The target is an SB domain-containing protein from Pentapetalae.

Target sequence: MLSEQIGEVANAIKKMSQNQLDVAELYKEVMEIEGFDEATLAHAFDYLVDKERVAKAFIVKSVKLKKLWLEDFLNRRESGY

Starting antibody Fv, numbered sequentially along each chain: VH: QVQLVQSGAEVKKPGSSVKVSCKASGGTSNYYDISWVRQAPGQGLEWMGWISLLSGKNNYAQKFQGRVIITADESSNTAYMELNSLKSEDTAVYYCAKSYWYYDSSSGYYYYTPFDIWGQGTMVTVSS VL: DIVLTQTPLSLPVSLGDQASISCRSSQSLLRSDGNTYLHWYLQKPGQSPKLLIYKVSNRFSGVPDRFSGSGSGTDFTLKISRVEAEDLGVYFCSQLGKKHATTFGAGTKLELK

Predicted structure:
């Protein structure tokens, strides 16, 4: 009881002090995007989760800007010329 | 089950223009790029250009620069190809064809797919 | 500019024959990622082209295993182990270049003797 409350408070403090990316929110924001197949969205999510500043910026983009970001993401990763 | 449905056949006079539509429908409303490819009677396939249905970015084959205008309407998932200053040698079937990005997890790259879905074709006849 | 040269332009066959169609590129099609973006299409009479083989040797969904593709660099081959009536038509090779530009070969007509 007391130890559970302390653990919850410590976890909240850790999140606040680290300014951590909300991975669940990122997943929802990415996987809800229409117009791209699931494998593409999953790959974009894996990339974003590893790039915290880019992911934070992505979350605040409009739906249109998220889609344009995805188009650019794919284009930059076209297999080599 | 994506389908590409094109506008109907047209008969045009030399010097005029034609605008052919290509509507993507069915399946999930996935992001697509649309290419235009034409085929004169008894001849091979000739790529004209492409457009992104999302961004409207496009590129044209050099042969058609200055005569072709490829546009898109994202809200209707429709691409358009307009060919100006028509000549008799522009008599052809005009196809739209879809490409998309394939993720290859083994390499970590996307490749731009070949044309996996084609429209039914639009016959454009240019005659006096 | 890449040129794709197909031979033969016409290939008469009997049903059940093996058929072999060549596509040669004016430049190597090998990309720096180790892949080659050489594709094959079949256009049956009165129909739109359909994708048959992508990236040299990969059969597209629903394509029978009697079709096989091979080759590297500048030389590519499509083989049909036993020609069936539904295989008749014009075969085109293609390559995907920079800025999504596509080049087609002139086509090979597979027809009955």
């Amino acid at each position: 009881m007391l130890s559970e409350q302390i653990g919850e408070v410590a976890n909240a403090i850790k999140k606040m002090s680290q300014n951590q990316l909300d991975v669940a929110e990122l997943y929802k924001e990415v996987m809800e995007i229409e117009g791209f197949d699931e494998a593409t969205l999953a790959h974009a999510f894996d990339y974003l989760v590893d790039k915290e500043r880019v992911a934070k910026a992505f979350i605040v983009k409009s739906v249109k800007l998220k889609k344009l970001w995805l188009e650019d993401f794919l284009n930059r990763r076209e297999s080599g010329y | 089950q994506v389908q590409l449905v094109q506008s109907g056949a047209e008969v045009k006079k030399p010097g005029s223009s034609v605008k052919v539509s290509c509507k993507a429908s069915g399946g999930t409303s996935n992001y697509y790029d649309i290419s235009w490819v034409r085929q004169a009677p008894g001849q091979g396939l000739e790529w004209m250009g492409w457009i992104s249905l999302l961004s409207g970015k496009n590129n044209y084959a050099q042969k058609f620069q200055g005569r072709v205008i490829i546009t898109a309407d994202e809200s209707s998932n429709t691409a358009y190809m307009e060919l100006n200053s028509l000549k008799s040698e522009d008599t052809a079937v005009y196809y739209c064809a879809k490409s998309y990005w394939y993720y290859d997890s083994s390499s970590g790259y996307y490749y731009y797919t070949p044309f996996d879905i084609w429209g039914q074709g639009t016959m454009v006849t240019v005659s006096s | 500019d890449i040129v794709l040269t197909q031979t033969p332009l016409s290939l008469p066959v009997s049903l059940g024959d093996q058929a072999s169609i060549s596509c040669r590129s004016s430049q190597s099609l090998l990309r720096s990622d180790g892949n080659t973006y050489l594709h094959w299409y079949l256009q049956k009479p009165g129909q739109s082209p359909k994708l048959l083989i992508y990236k040299v040797s990969n059969r597209f969904s629903g394509v029978p295993d009697r079709f096989s593709g091979s080759g590297s660099g500048t030389d590519f081959t499509l083989k049909i182990s036993r020609v069936e009536a539904e295989d008749l038509g014009v075969y085109f090779c293609s390559q995907l270049g920079k800025k999504h530009a596509t080049t087609f070969g002139a086509g090979t007509k597979l027809e009955l003797k």

All structures and binding outcomes here are computed predictions, with no affinity measurements behind them.

## Candidate 1: VH 29 and 54, VL 35

VH p.Ser29Leu/p.Leu54Lys accompanies VL p.Asn35Glu. VH Leu54, in CDR-H2, lies against target Lys67, Leu68 and Glu71; VH Ser29 grazes target Gly35, and VL Asn35 has no steady partner. The combination is predicted to impair binding severely. No reliable complex emerges. Lysine may be repelled by target Lys64 and Lys67, although no edit is isolated.

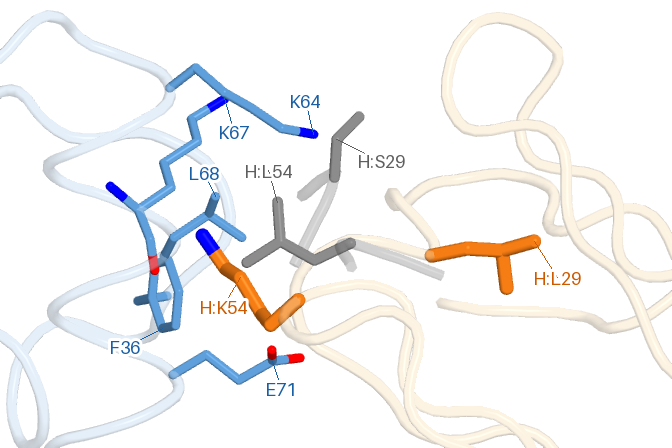
VH p.Ser29Leu/p.Leu54Lys near target Lys64, Lys67, Leu68 and Glu71, with old side chains gray, new ones orange and target residues blue. Here and below, any dashes link polar atoms that lie close in one sampled model; the description keeps to bonds found in a majority of the models.

## Candidate 2: VH 109

VH p.Tyr109Phe removes the hydroxyl from a CDR-H3 ring resting on target Ser79. The edit is predicted to be harmless but brings no gain. Phenylalanine keeps the contact, suggesting that the hydroxyl is dispensable.

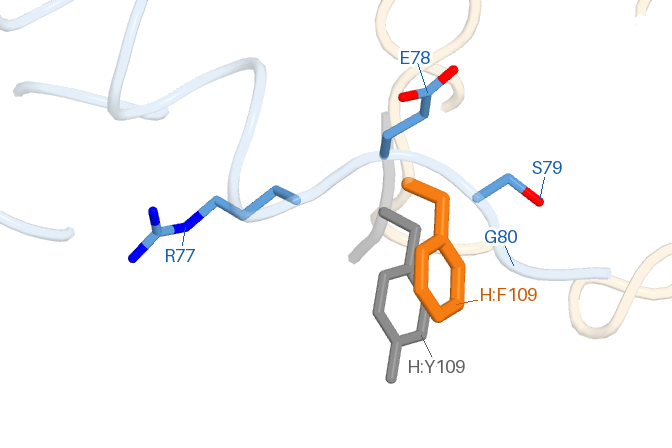
VH p.Tyr109Phe beside target Ser79.

## Candidate 3: VH 31

VH p.Tyr31Asn replaces a CDR-H1 residue that touches target Gly35, Phe36 and Glu71, hydrogen-bonding to Glu71 and the Gly35 backbone. Predicted binding is essentially unchanged. Asparagine loses both bonds but still touches Gly35 and Phe36, and a new bond from VL His100 to target Glu78 may compensate.

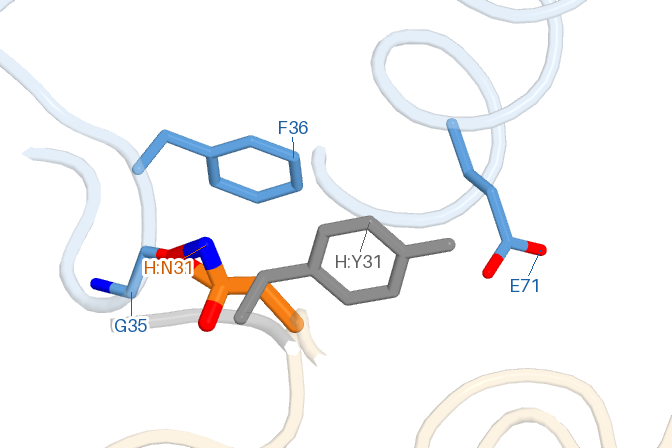
VH p.Tyr31Asn with target Gly35, Phe36 and Glu71.

## Candidate 4: VL 97 and 100

VL p.Gly97Ser/p.His100Arg alters CDR-L3, where Gly97 bonds through its backbone to target Tyr81 and His100 brushes target Asn75 and Glu78. The pair is predicted to improve binding and becomes the working design. Serine retains the backbone bond, while arginine hydrogen-bonds to Asn75. Its longer reach may help, but the two contributions cannot be separated.

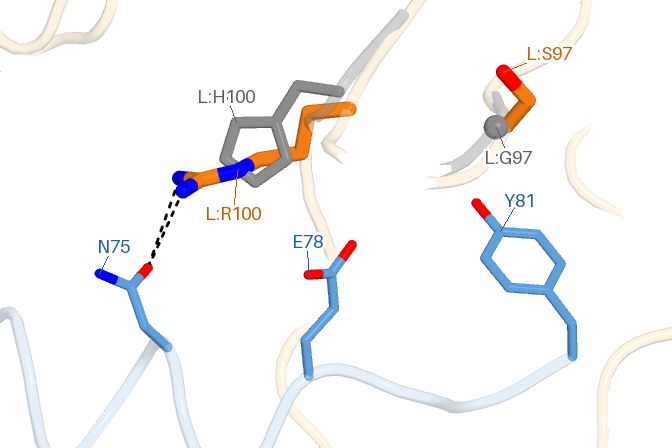
VL p.Gly97Ser/p.His100Arg with target Asn75, Glu78 and Tyr81.

## Candidate 5: VL 37

VL p.Tyr37Phe changes a CDR-L1 residue only just in reach of target Ser79. The predicted effect is neutral, and the working design stands. Phenylalanine makes no lasting contact, so the original one probably contributes little.

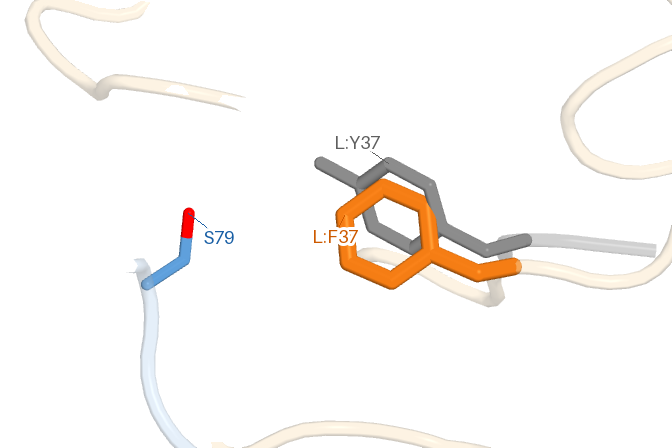
VL p.Tyr37Phe near target Ser79.

## Candidate 6: VH 30, 31 and 55

VH p.Asn30Ser/p.Tyr31Leu/p.Ser55Pro spans two loops. Asn30 and Tyr31 touch target Gly35, Tyr31 now also bonds to target Lys67, and Ser55 bonds to target Glu71. Together the edits are predicted to be very harmful. The complex cannot be modelled with confidence. Leucine and proline lack hydrogen-bonding side chains and proline constrains the backbone, any of which could contribute.

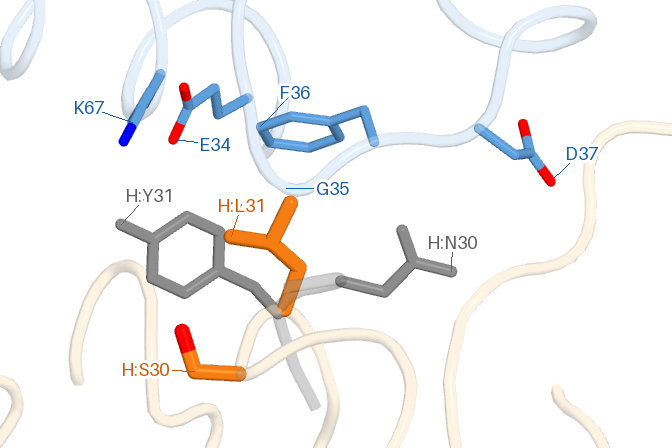
VH p.Asn30Ser/p.Tyr31Leu near target Gly35, Phe36 and Lys67.

## Candidate 7: VL 31

VL p.Arg31His shortens a CDR-L1 side chain that hydrogen-bonds to target Ser79 and Tyr81 and lies along Gly80 and Tyr81. This is predicted to impair binding. Histidine bonds to the backbone of Gly80 and Tyr81, while VH Tyr110 loses contacts with target Thr40, Phe73 and Arg77. Arginine's length may hold the target's tail in a more favorable position.

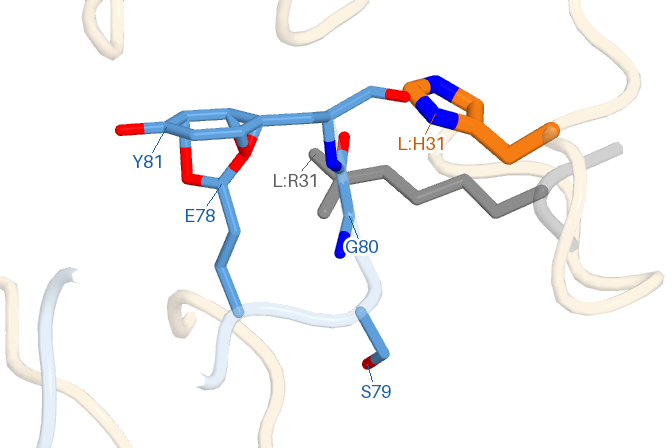
VL p.Arg31His with target Ser79, Gly80 and Tyr81.

## Candidate 8: VL 31 and 96

VL p.Arg31His/p.Leu96Arg replaces the same tail-binding arginine along with Leu96, whose backbone bonds to target Tyr81. The pair is predicted to be harmful. Histidine bonds to target Ser79 and Gly80, but Arg96 scarcely reaches Tyr81. An arginine at this position evidently does not make up for the one removed.

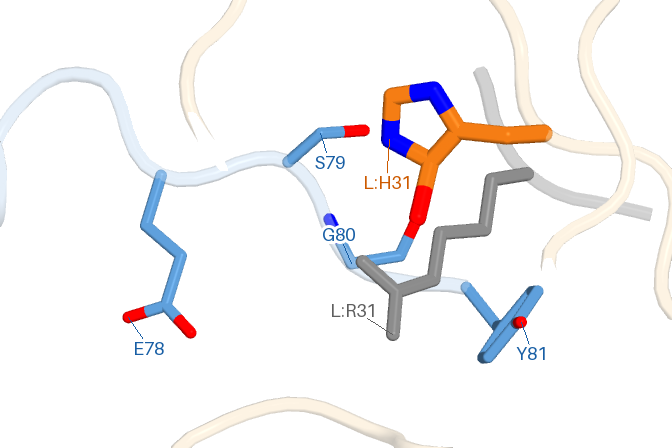
VL p.Arg31His against target Ser79, Gly80 and Tyr81.

## Candidate 9: VH 31

VH p.Tyr31Ser removes the ring from a residue that touches and hydrogen-bonds to target Gly35 and Lys67. Serine is predicted to impair binding. It retains only a glancing contact with Gly35. Since asparagine was tolerated in the starting design, serine may simply be too short.

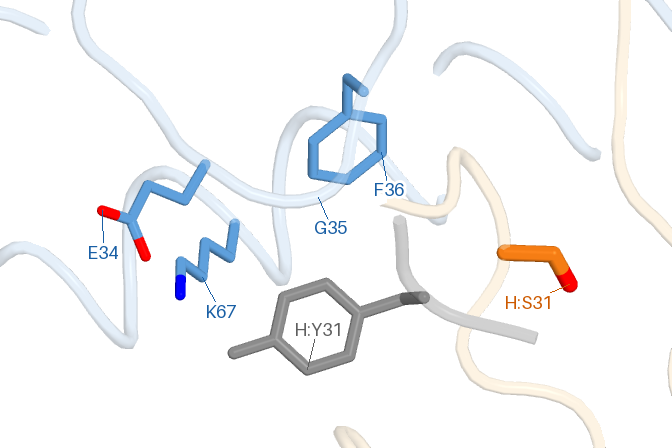
VH p.Tyr31Ser with target Gly35, Phe36 and Lys67.

## Candidate 10: VH 29 and 110

VH p.Ser29Asp/p.Tyr110Asp introduces two acids. Ser29 skims target Gly35, whereas Tyr110 nestles among target Thr40, His43, Phe73, Leu74 and Arg77, bonding to His43 and the backbone of Arg77 and Ser79. The edits are predicted to impair binding greatly. No dependable binding mode remains. A small charged group in this partly hydrophobic site is the likelier cause, though it is not tested alone.

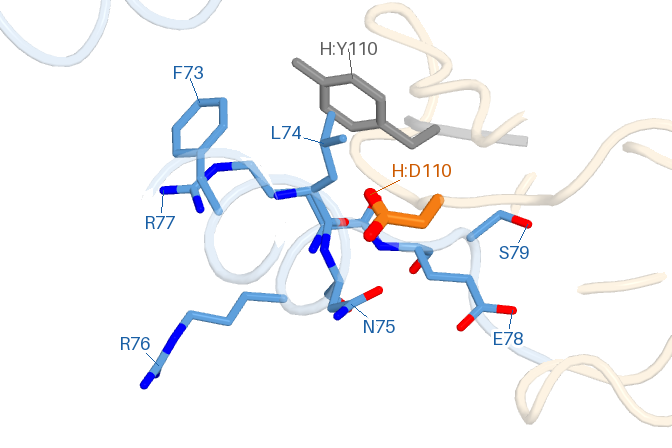
VH p.Tyr110Asp near target Phe73, Leu74, Arg77 and Ser79.

## Candidate 11: VH 54 and 102, VL 32

VH p.Leu54Tyr/p.Tyr102Trp joins VL p.Ser32Asp. VH Leu54 rests on target Lys67, Leu68 and Glu71, VH Tyr102 grazes target Asp37, and VL Ser32 bonds to the target Gly80 backbone. This set is predicted to be strongly harmful. The binder's placement becomes uncertain, perhaps through crowding by the larger rings or an acid near the target's C-terminus.

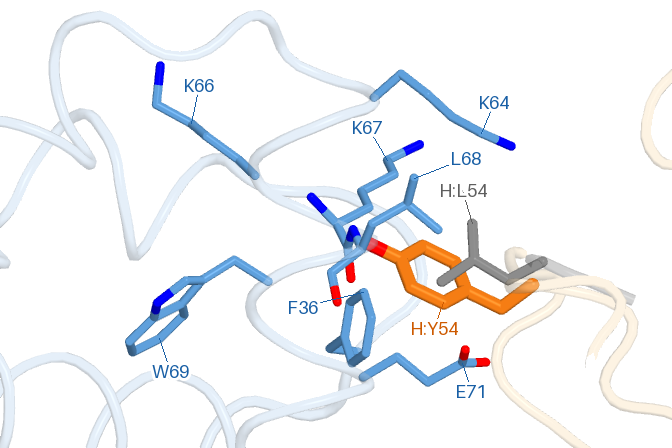
VH p.Leu54Tyr near target Lys67, Leu68 and Glu71.

## Candidate 12: VH 30, 53 and 102

In VH p.Asn30Asp/p.Leu53Ile/p.Tyr102Lys, the original Asn30 touches target Gly35, Leu53 has no steady contact, and Tyr102 brushes target Asp37. The trio is predicted to be helpful and becomes the working design. Asp30 forms a salt bridge with target Lys67 and a backbone bond with Gly35, while Ile53 and Lys102 stay peripheral. Charge pairing plausibly explains the gain, but credit belongs to the set.

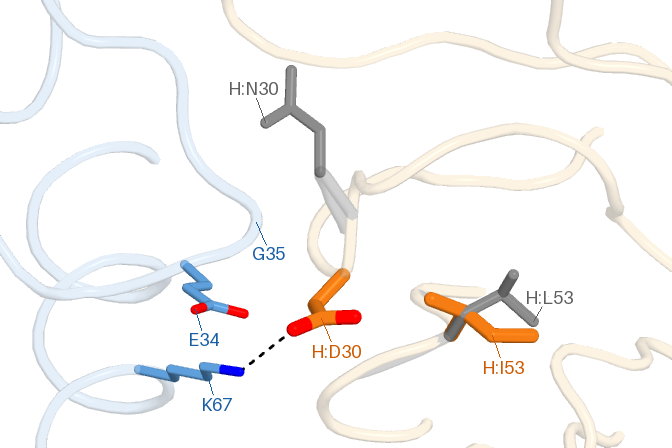
VH p.Asn30Asp/p.Leu53Ile with target Glu34, Gly35 and Lys67.

## Candidate 13: VH 54 and VL 96

VH p.Leu54Pro accompanies VL p.Leu96Pro. VH Leu54 contacts target Lys67, Leu68 and Glu71 and bonds through its backbone to Lys64; VL Leu96 now only skims target Tyr81. The two prolines are predicted to impair binding sharply. The binder shifts: VH Pro54 meets target Gly35, Phe36 and Lys67, and VH Asp30 leaves Gly35. VL Pro96 gains a backbone bond to Tyr81, which apparently cannot offset the disturbance.

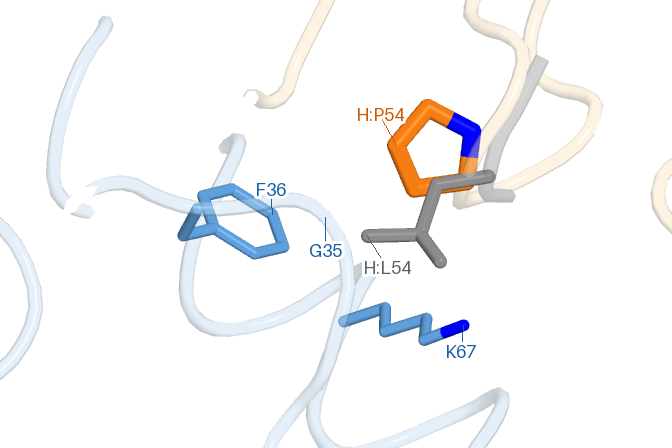
VH p.Leu54Pro with target Gly35, Phe36 and Lys67.

## Candidate 14: VH 101

VH p.Trp101Pro replaces a large CDR-H3 ring lying against target Leu74, Arg77 and Glu78. The edit is predicted to improve binding and enters the working design. Proline touches only Leu74, but VH Tyr31 regains bonds to target Gly35 and Glu71, and a like-charge approach between VH Asp33 and Glu71 disappears. A stiffer, less bulky loop may let the other residues seat better.

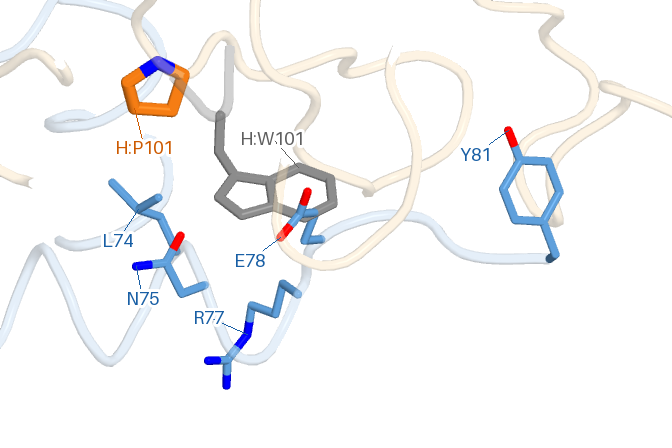
VH p.Trp101Pro with target Leu74, Arg77 and Glu78.

## Candidate 15: VH 103 and VL 33

VH p.Tyr103His is paired with VL p.Asp33Glu. The tyrosine leans on target Ala39 and His43, and the aspartate hydrogen-bonds to target Ser79. Though modest chemically, the edits are predicted to be highly harmful. No credible complex results, so contacts cannot explain the loss; ring size or acid length might matter.

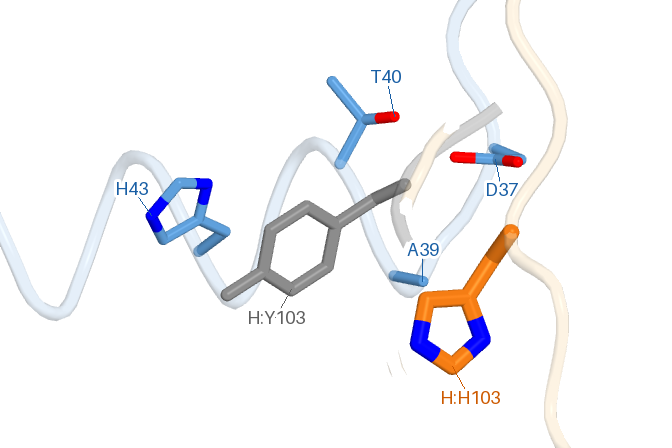
VH p.Tyr103His near target Ala39, Thr40 and His43.

## Candidate 16: VH 55

VH p.Ser55Val removes a CDR-H2 hydroxyl that bonds to target Glu71. Valine is predicted to impair binding. It touches target Leu68 and Glu71, but VH Tyr31 and Ser52 also lose their bonds to Glu71. A new salt bridge from VH Lys57 seems a poor substitute for three hydroxyls around that carboxylate.

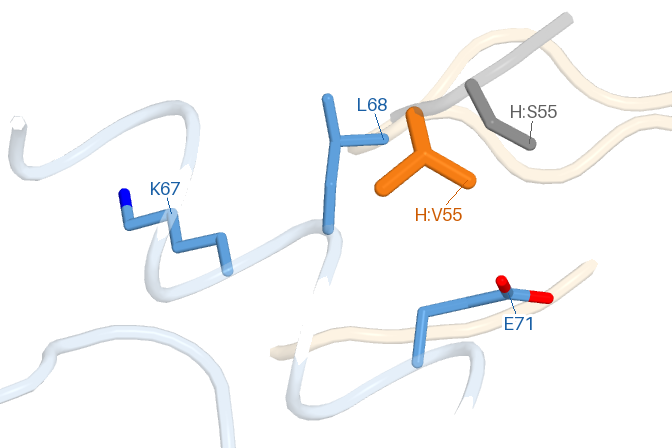
VH p.Ser55Val with target Leu68 and Glu71.

## What the target favors

Candidate 14 is the best overall and is predicted to bind far better than the starting design. It carries VH p.Asn30Asp/p.Leu53Ile/p.Trp101Pro/p.Tyr102Lys and VL p.Gly97Ser/p.His100Arg.

Final sequence: VH: QVQLVQSGAEVKKPGSSVKVSCKASGGTSDYYDISWVRQAPGQGLEWMGWISILSGKNNYAQKFQGRVIITADESSNTAYMELNSLKSEDTAVYYCAKSYPKYDSSSGYYYYTPFDIWGQGTMVTVSS VL: DIVLTQTPLSLPVSLGDQASISCRSSQSLLRSDGNTYLHWYLQKPGQSPKLLIYKVSNRFSGVPDRFSGSGSGTDFTLKISRVEAEDLGVYFCSQLSKKRATTFGAGTKLELK

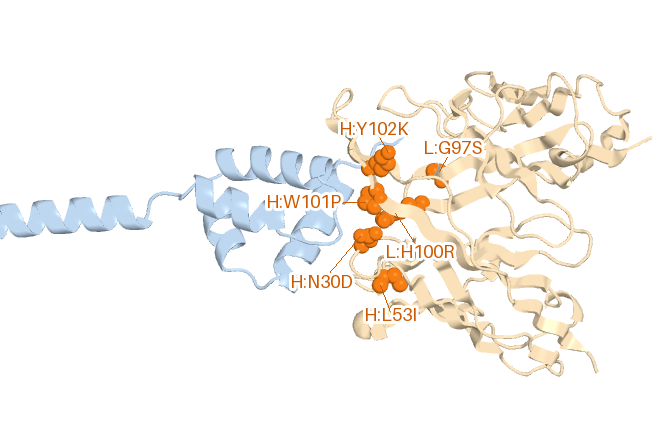
The final complex, with the target pale blue, the binder pale orange and side chains that differ from the start as orange spheres.

The predictions favor hydroxyls around target Glu71, supplied by VH Tyr31, Ser52 and Ser55, with VH Leu54 alongside on target Lys67 and Leu68 and VH Glu74 paired with target Lys64. They favor aromatic rings at VH 103 and 110 against target His43, with Tyr110 also reaching target Phe73 and Leu74, and compact proline at VH 101. The target's Ser79 to Tyr81 tail suits hydrogen-bonding partners, notably VL Arg31, Ser32 and Asp33. VH Asp30 and VL Arg100 belong to helpful sets, although their new bonds are not prominent in the final model.

The predictions disfavor serine at VH 31, valine at VH 55 and histidine at VL 31. Replacing VH Leu54, Tyr103 or Tyr110 also looks risky, though that evidence comes only from combined edits.